# Nanobody variants against a nitrite reductase small subunit

Our target is the small subunit of nitrite reductase (NAD(P)H) from Gammaproteobacteria.

Target sequence: MQRVCELSDLAPNSGVCALINNVQVAIFQLVDSKSQTSVYALSNWDPIGKANVMYRGLIGSISDEPVICSPLYKQHYSLVTGRCFESEEMHLSVYRCVVENQHVFVGLADAATFAA

Starting nanobody, numbered sequentially: EVQLVESGGGVVQPGGSLRLSCAASGFPFRLYVMYWYRQAAGIERELIASILLDNRTKYVDSVKGRFTISRDNSENTMYLQMNSLRAEDTGLYYCASELLGARINSTEPPFYWGQGTLVTVSS

In silico complex, binder last:
């Protein structure tokens, strides 16, 4: 896990991009109607749009699942799984993310990775 | 209040099959990544399989082709089908769950463990 930013660097319901070991990571802060705050970390590379743009996307919800809408072609990726709703073969990598003492930490190992 | 309860362990001959279950309660199961770990005597606990919310799976090389992880979100239950069992598969099998996103100001732990079910492969 690497420290990436302070929580205050994230605006509500928006994203930032960070460079971690040459990987561009989009980090999103969501605040729901009950003021519960969540942070998600995903790949910034849009595999359909073929550009590092995901941090600029619009945050939304589909069937109560939080999503990010690509700014280029409007496809939706799940913030939880990385799955693309419009193209079942496309996905974003989803990274483990924690917040400790107002600092955001991200692990680049896939959450389902079999690390030694 | 959170519980992960493994079942289905037992004694089986080499080449046999077992199906493990992990019944979950007390958390929103459909939003969590689920794992199977195993621990042989005197060895550290080993991750062997994982399943994402959309059913994408990964396996350690030693179990690929023999073990199949699956989940049923309507029953809050995860499964491990173990075929072609070997003596080295003997151990305690644990289910685990993890929420990948971070929730701020929540008392919810990010990772939960079951208590384990024993699998013994012996002639």
């Amino acid at each position: 896990m690497q420290r990436v930013c302070e929580l205050s660097d994230l605006a509500p319901n928006s994203g930032v991009c960070a460079l971690i070991n040459n990987v561009q990571v989009a980090i999103f802060q969501l605040v729901d109607s009950k003021s519960q705050t969540s942070v998600y970390a995903l790949s910034n590379w849009d595999p359909i749009g073929k550009a590092n743009v995901m941090y600029r996307g619009l945050i939304g919800s589909i069937s109560d699942e939080p999503v990010i809408c690509s700014p280029l072609y409007k496809q939706h990726y799940s913030l939880v799984t990385g799955r693309c709703f419009e193209s079942e073969e496309m996905h974003l990598s989803v990274y483990r993310c924690v917040v400790e003492n107002q600092h955001v930490f991200v692990g680049l190992a896939d959450a389902a990775t079999f690390a030694a | 209040e959170v519980q992960l309860v493994e079942s289905g362990g037992g004694v089986v001959q080499p080449g046999g099959s077992l199906r493990l279950s992990c019944a979950a309660s007390g958390f929103p199961f459909r939003l969590y990544v689920m794992y199977w770990y195993r621990q042989a005597a005197g060895i550290e606990r080993e991750l062997i399989a994982s399943i994402l919310l959309d059913n994408r799976t990964k396996y350690v090389d030693s179990v690929k082709g023999r073990f199949t992880i699956s989940r049923d979100n309507s029953e809050n239950t995860m499964y491990l089908q173990m075929n072609s069992l070997r003596a080295e598969d003997t151990g305690l099998y644990y289910c685990a769950s993890e929420l990948l996103g971070a929730r701020i100001n929540s008392t919810e732990p990010p990772f939960y463990w079951g208590q384990g079910t024993l699998v013994t492969v012996s002639s």

None of these binders has been made or assayed, so every structure and outcome we discuss is a prediction.

## I104->V

We begin in the binder's CDR3, where I104->V trims one methyl group. I can't tell you what the isoleucine touches, because the starting nanobody has no reliable placement on the target.

The mutant ranks about the same. Its placement is also uncertain, leaving no contacts to interpret. The starting design remains our parent, meaning the best design so far, on which the next mutant is built.

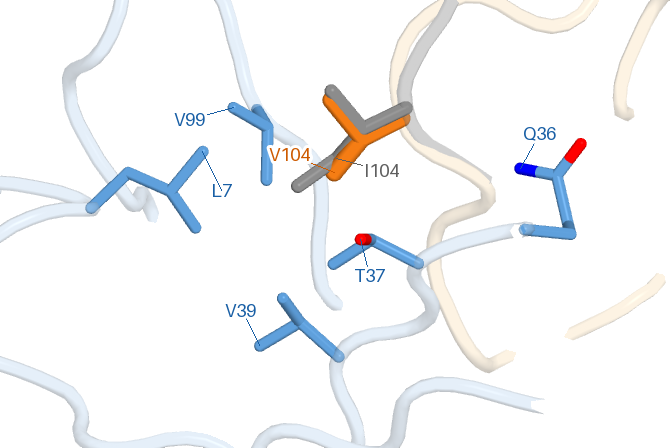
Binder mutation I104->V, with the old side chain gray, the new one orange, and target residues L7, Q36, T37, V39 and V99 blue. In every panel, a dashed line is a polar contact in that particular model; the text follows the consensus of the predictions, so the two can differ.

## G101->A

In the same loop, G101->A adds a methyl group. Again, we have no trustworthy contacts for the old residue.

Predicted binding is stronger, and this mutant becomes the parent. The nanobody now takes a defined position, with its A101 against Y40 on a target strand. Alanine probably helps by supplying a small nonpolar contact and by restricting a backbone that glycine leaves flexible.

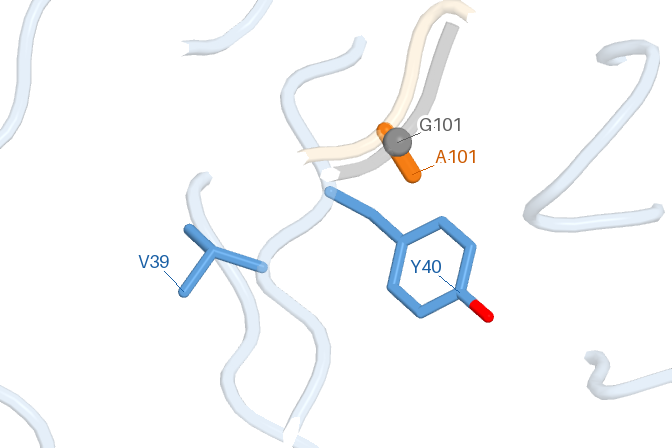
Binder mutation G101->A beside target residues V39 and Y40.

## I104->V revisited

Now we return to I104->V. In this parent, the isoleucine lies against target L7, T37, V39 and V99, while its backbone hydrogen-bonds to target Q36 and the backbone of T37.

The mutation is predicted to be tolerated, with no gain, so we keep isoleucine. Valine loses target V39 but holds everything else, which suggests that the extra methyl contributes little.

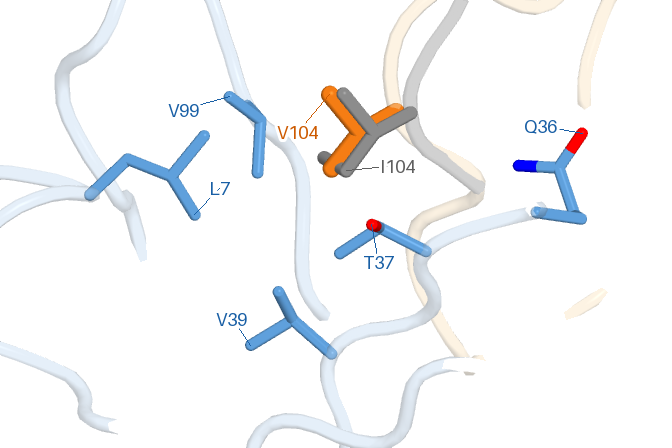
Binder mutation I104->V among target residues L7, Q36, T37, V39 and V99.

## R56->S

Over in CDR2, R56->S shortens an arginine that hydrogen-bonds to the backbone of target T81, and both leans on and hydrogen-bonds to target H91.

The ranking hardly moves, and the parent stays. Serine makes no lasting contact. Elsewhere, binder L53 picks up target V94, binder I104 loses target V39, and binder R30 approaches the like-charged target R83. These gains and losses may simply cancel.

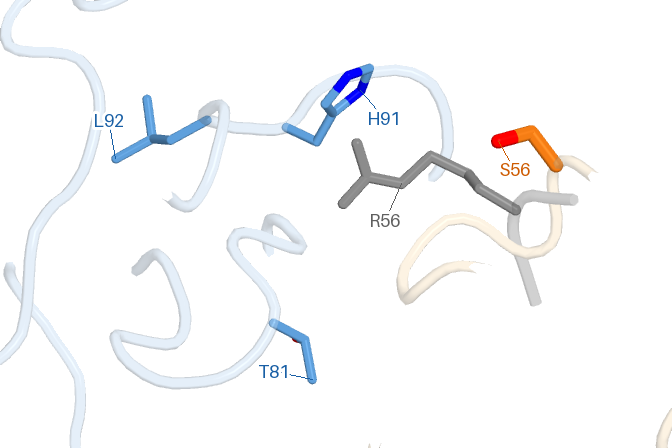
Binder mutation R56->S with target residues T81, H91 and L92.

## A101->G/F111->E

Here we change two CDR3 residues together, A101->G/F111->E. The alanine rests on target Y40, while the phenylalanine has no consistent partner on the target.

This mutant ranks far worse and is dropped, with no dependable position on the target. Glycine is the natural suspect, since the earlier G101 designs have the same trouble, although the new charge at binder position 111 may contribute.

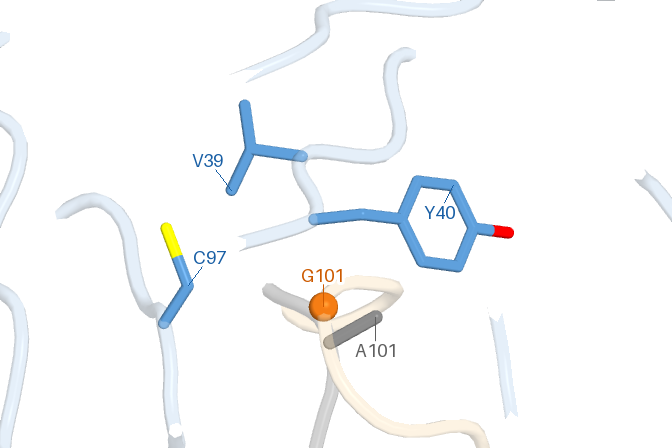
Binder mutation A101->G near target residues V39, Y40 and C97.

## V33->P/L100->Q

V33->P/L100->Q pairs a CDR1 mutation with one in CDR3. The valine makes no steady contact with the target. The leucine sits against target V94 and R96 and shares a backbone hydrogen bond with target C97.

The pair is predicted to destabilize the complex severely, so the parent stands. We get no credible arrangement to inspect. Glutamine may be too polar for the leucine's site, and proline may distort CDR1, but we can't separate those effects.

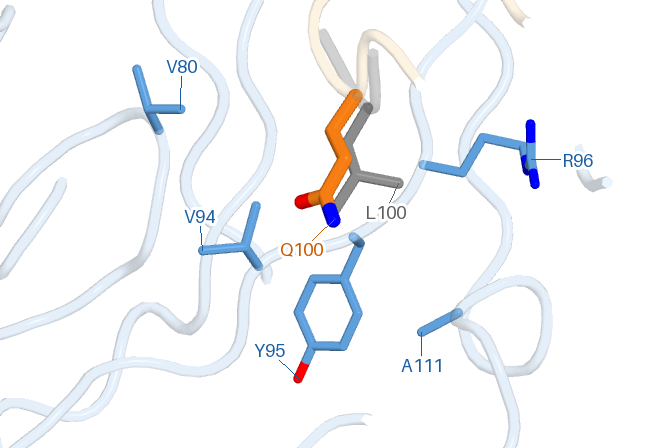
Binder mutation L100->Q with target residues V80, V94, Y95, R96 and A111.

## A102->V/F111->Y

Next is A102->V/F111->Y, both in CDR3. The alanine pairs its backbone with those of target V39 and C97, and nestles against target C97, V98 and V99. The phenylalanine, as before, has no regular contact.

Predicted binding is much weaker, and we keep neither mutation. The nanobody again lacks a clear placement. My reading is that a branched side chain crowds the closely paired backbones, though this mutant doesn't rule out the tyrosine.

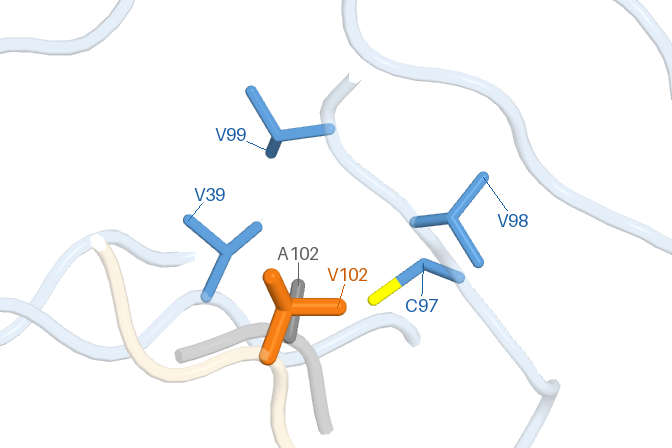
Binder mutation A102->V beside target residues V39, C97, V98 and V99.

## S50->T

S50->T adds a methyl group to a CDR2 serine that touches A112, in a target helix.

The mutant ranks level with the parent, which we retain. Threonine only grazes target A111 and F114, so this position probably carries little of the interface.

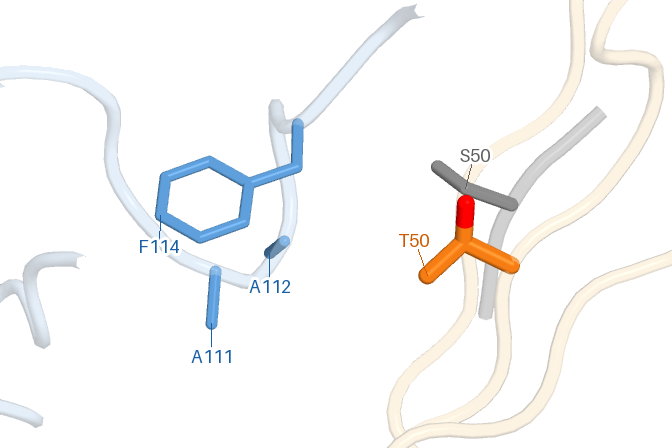
Binder mutation S50->T near target residues A111, A112 and F114.

## L31->Y/P110->N

Now consider L31->Y/P110->N. The leucine, in CDR1, contacts V80 in a target loop. The proline, in CDR3, has no persistent contact with the target.

The modelled interface improves greatly, and both mutations enter the new parent. Binder Y31 spreads across target E65, V80 and T81, while binder N110 still finds no steady partner. Binder Y35 gains a hydrogen bond to the backbone of target A112, and binder L52 reaches target D110 and A111. Meanwhile, binder R56 gives up its bond to target T81 and its packing against H91.

Tyrosine's broad ring and hydroxyl plausibly suit this partly polar patch. Replacing proline could also relax CDR3, however, so the credit belongs to the pair.

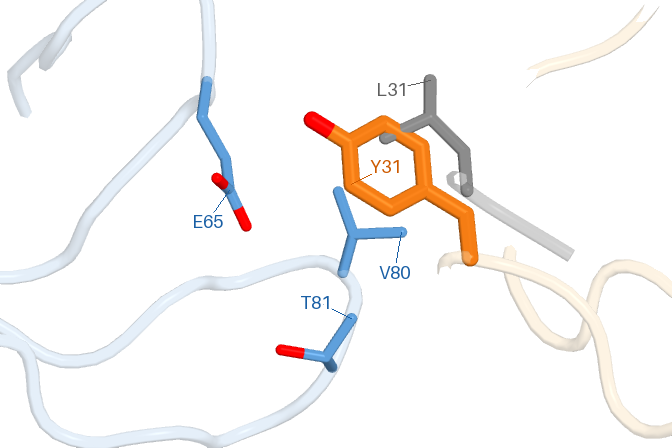
Binder mutation L31->Y with target residues E65, V80 and T81.

## L100->T

L100->T puts a smaller, more polar residue into CDR3. The leucine currently covers target V94, Y95, R96 and D110, alongside its backbone bond to C97.

The mutation is predicted to be very damaging, and leucine stays. Threonine preserves the backbone bond but lies against target R96 alone. Backbone pairing is apparently insufficient here without a large nonpolar side chain to cover the neighbouring surface.

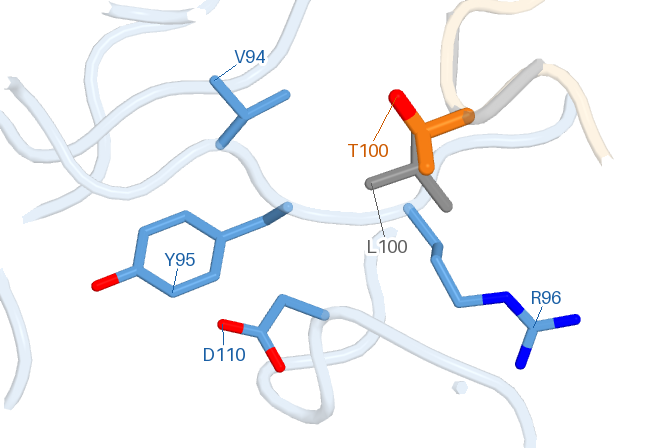
Binder mutation L100->T among target residues V94, Y95, R96 and D110.

## E98->D

With E98->D, we shorten a CDR3 glutamate that forms a salt bridge with target R96.

Predicted binding is essentially unchanged, and we keep the parent. Aspartate makes the same salt bridge, so either length seems able to deliver the charge.

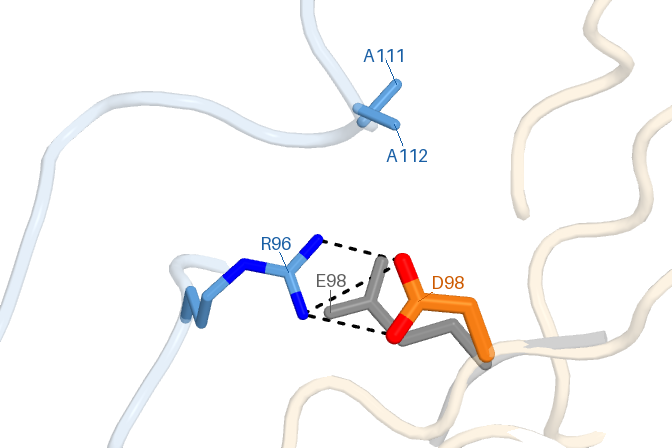
Binder mutation E98->D with target residues R96, A111 and A112.

## V33->S/K58->G

V33->S/K58->G shrinks two side chains. The CDR1 valine brushes target D110 and A111. The CDR2 lysine forms a salt bridge with target D110 and lies against target F114.

This mutant ranks worse and is set aside. Neither new residue holds a contact. Binder Y35 loses target A111 and its hydrogen bond to A112, and binder L100 loses target D110, although binder E98 adds packing against target R96. The missing salt bridge is a plausible cause, but serine may share the blame.

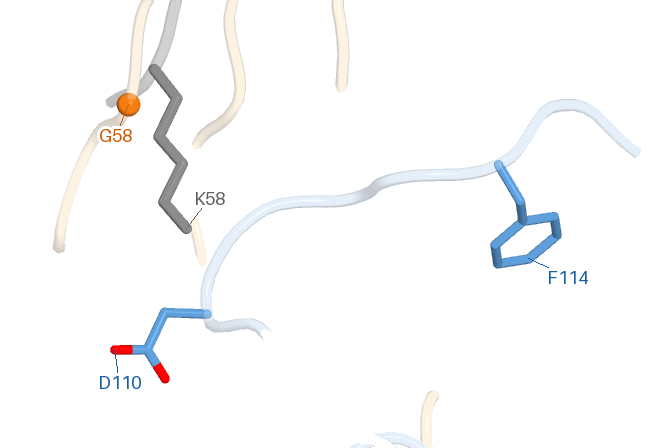
Binder mutation K58->G beside target residues D110 and F114.

## V33->Y/R103->Y

V33->Y/R103->Y introduces two aromatic rings. Both old residues make only glancing contacts, the CDR1 valine with target D110 and A111, and the CDR3 arginine with target Q36, T37 and S38.

The modelled interface deteriorates sharply, so neither is carried forward. Binder Y103 does settle against target Q36 and S38, but binder Y33 merely skims target V94 and A111. Binder Y31 loses target T81, and binder Y35 lets go of target A112. Perhaps a ring at position 33 displaces its CDR1 neighbours, though neither mutation is seen alone.

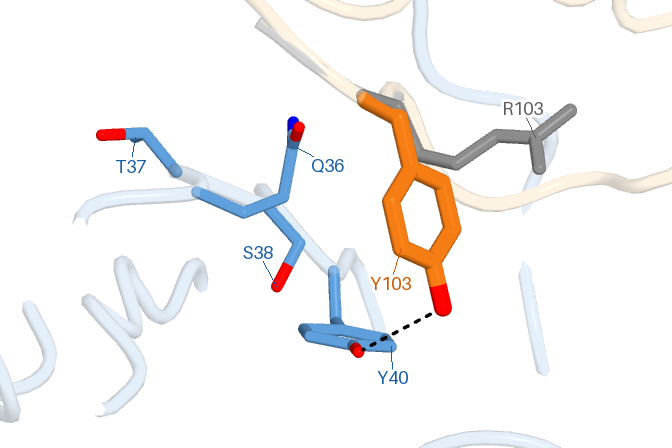
Binder mutation R103->Y with target residues Q36, T37, S38 and Y40.

## L100->W

L100->W enlarges the CDR3 leucine that spans target V94, Y95, R96 and D110.

Tryptophan is predicted to be tolerated, ranking alongside the parent without replacing it. It keeps the backbone bond to target C97 and covers target V94, Y95, R96 and A111. Binder E98 gains packing, while binder Y35, L47 and L52 lose contacts near the target's C-terminus. Taken with threonine, this suggests that covering target V94 through R96 matters, and that further bulk brings no net benefit.

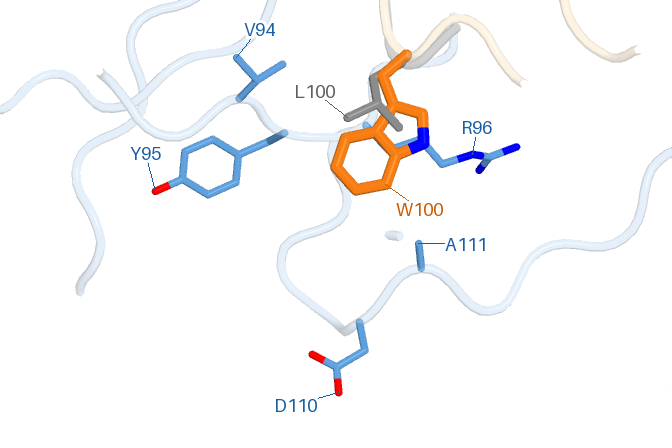
Binder mutation L100->W among target residues V94, Y95, R96, D110 and A111.

## S106->T

Farther along CDR3, S106->T alters a serine that only just reaches target Q36.

We see no real change in rank, and serine stays. Threonine makes the same faint contact, as we might expect at the rim of an interface.

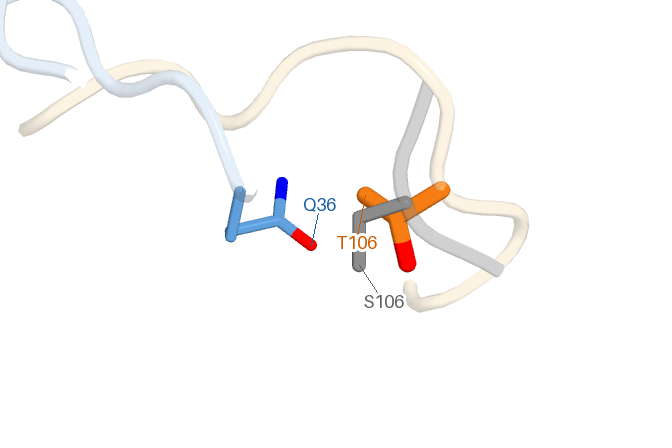
Binder mutation S106->T beside target residue Q36.

## A102->I/R103->T

A102->I/R103->T changes adjacent CDR3 residues. The alanine touches target C97 and V98 and shares a backbone hydrogen bond with target V39. The arginine lightly brushes target Q36, T37 and S38.

Predicted binding is far weaker, and the parent is unchanged. Isoleucine retains the alanine's contacts, while threonine meets target Q36 and hydrogen-bonds to target S38. Binder I104 loses its backbone bond to target Q36, but that hardly explains so large a drop. Crowding at binder position 102 would fit both this mutant and the earlier one with valine there, although each carries a second mutation.

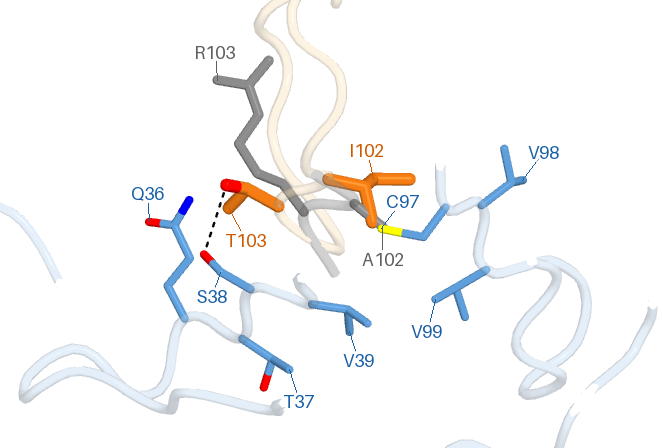
Binder mutations A102->I/R103->T with target residues Q36 through V39 and C97 through V99.

## R56->S revisited

We come back to R56->S in CDR2. In the present parent, this arginine forms a salt bridge with target D110.

The mutation is predicted to be advantageous, and we carry it forward. Serine has no stable target contact. Binder E98 gains packing against target R96, while binder Y35 loses target A112 and binder K58 loses target F114. Those contacts don't readily explain the gain. The arginine may be dispensable because binder K58 already pairs with target D110. Notice that the same mutation is neutral before L31->Y/P110->N, so its effect depends on the parent.

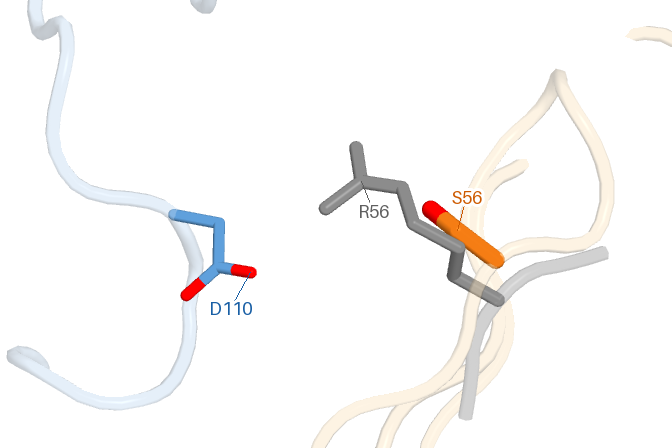
Binder mutation R56->S beside target residue D110.

## L31->Y/R56->S/G101->A/P110->N

The best design overall combines these four mutations. It ranks far better than the start, and its interface is predicted with confidence.

Final nanobody: EVQLVESGGGVVQPGGSLRLSCAASGFPFRYYVMYWYRQAAGIERELIASILLDNSTKYVDSVKGRFTISRDNSENTMYLQMNSLRAEDTGLYYCASELLAARINSTEPNFYWGQGTLVTVSS

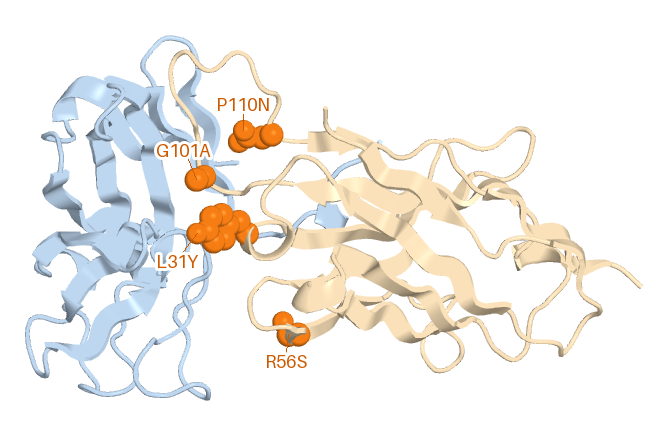
The whole final complex, with the target pale blue, the binder pale orange, and the side chains changed by L31->Y/R56->S/G101->A/P110->N as orange spheres.

So what does this target want? The predictions favor a CDR3 lying along its strands, with the backbones of binder residues 100, 102 and 104 hydrogen-bonded to target C97, V39 and T37. Binder position 100 does best with a large hydrophobic side chain, either leucine or tryptophan. Alanine is favored over glycine at 101, against target Y40, and is the safest choice at 102. Either isoleucine or valine serves at 104.

Around that core, the best-ranked designs place binder Y31 over target E65, V80 and T81, always accompanied by binder N110. They also keep an acidic residue at binder position 98 facing target R96, and binder K58 facing target D110. Serine at binder position 56 matches or beats arginine, while positions 50 and 106 accept serine or threonine.

The predictions argue most directly against glycine at binder position 101 and a small polar residue at 100. More tentatively, because the evidence comes from paired mutations, they discourage branched side chains at 102, glutamine at 100, and replacing the binder's V33, K58 or R103.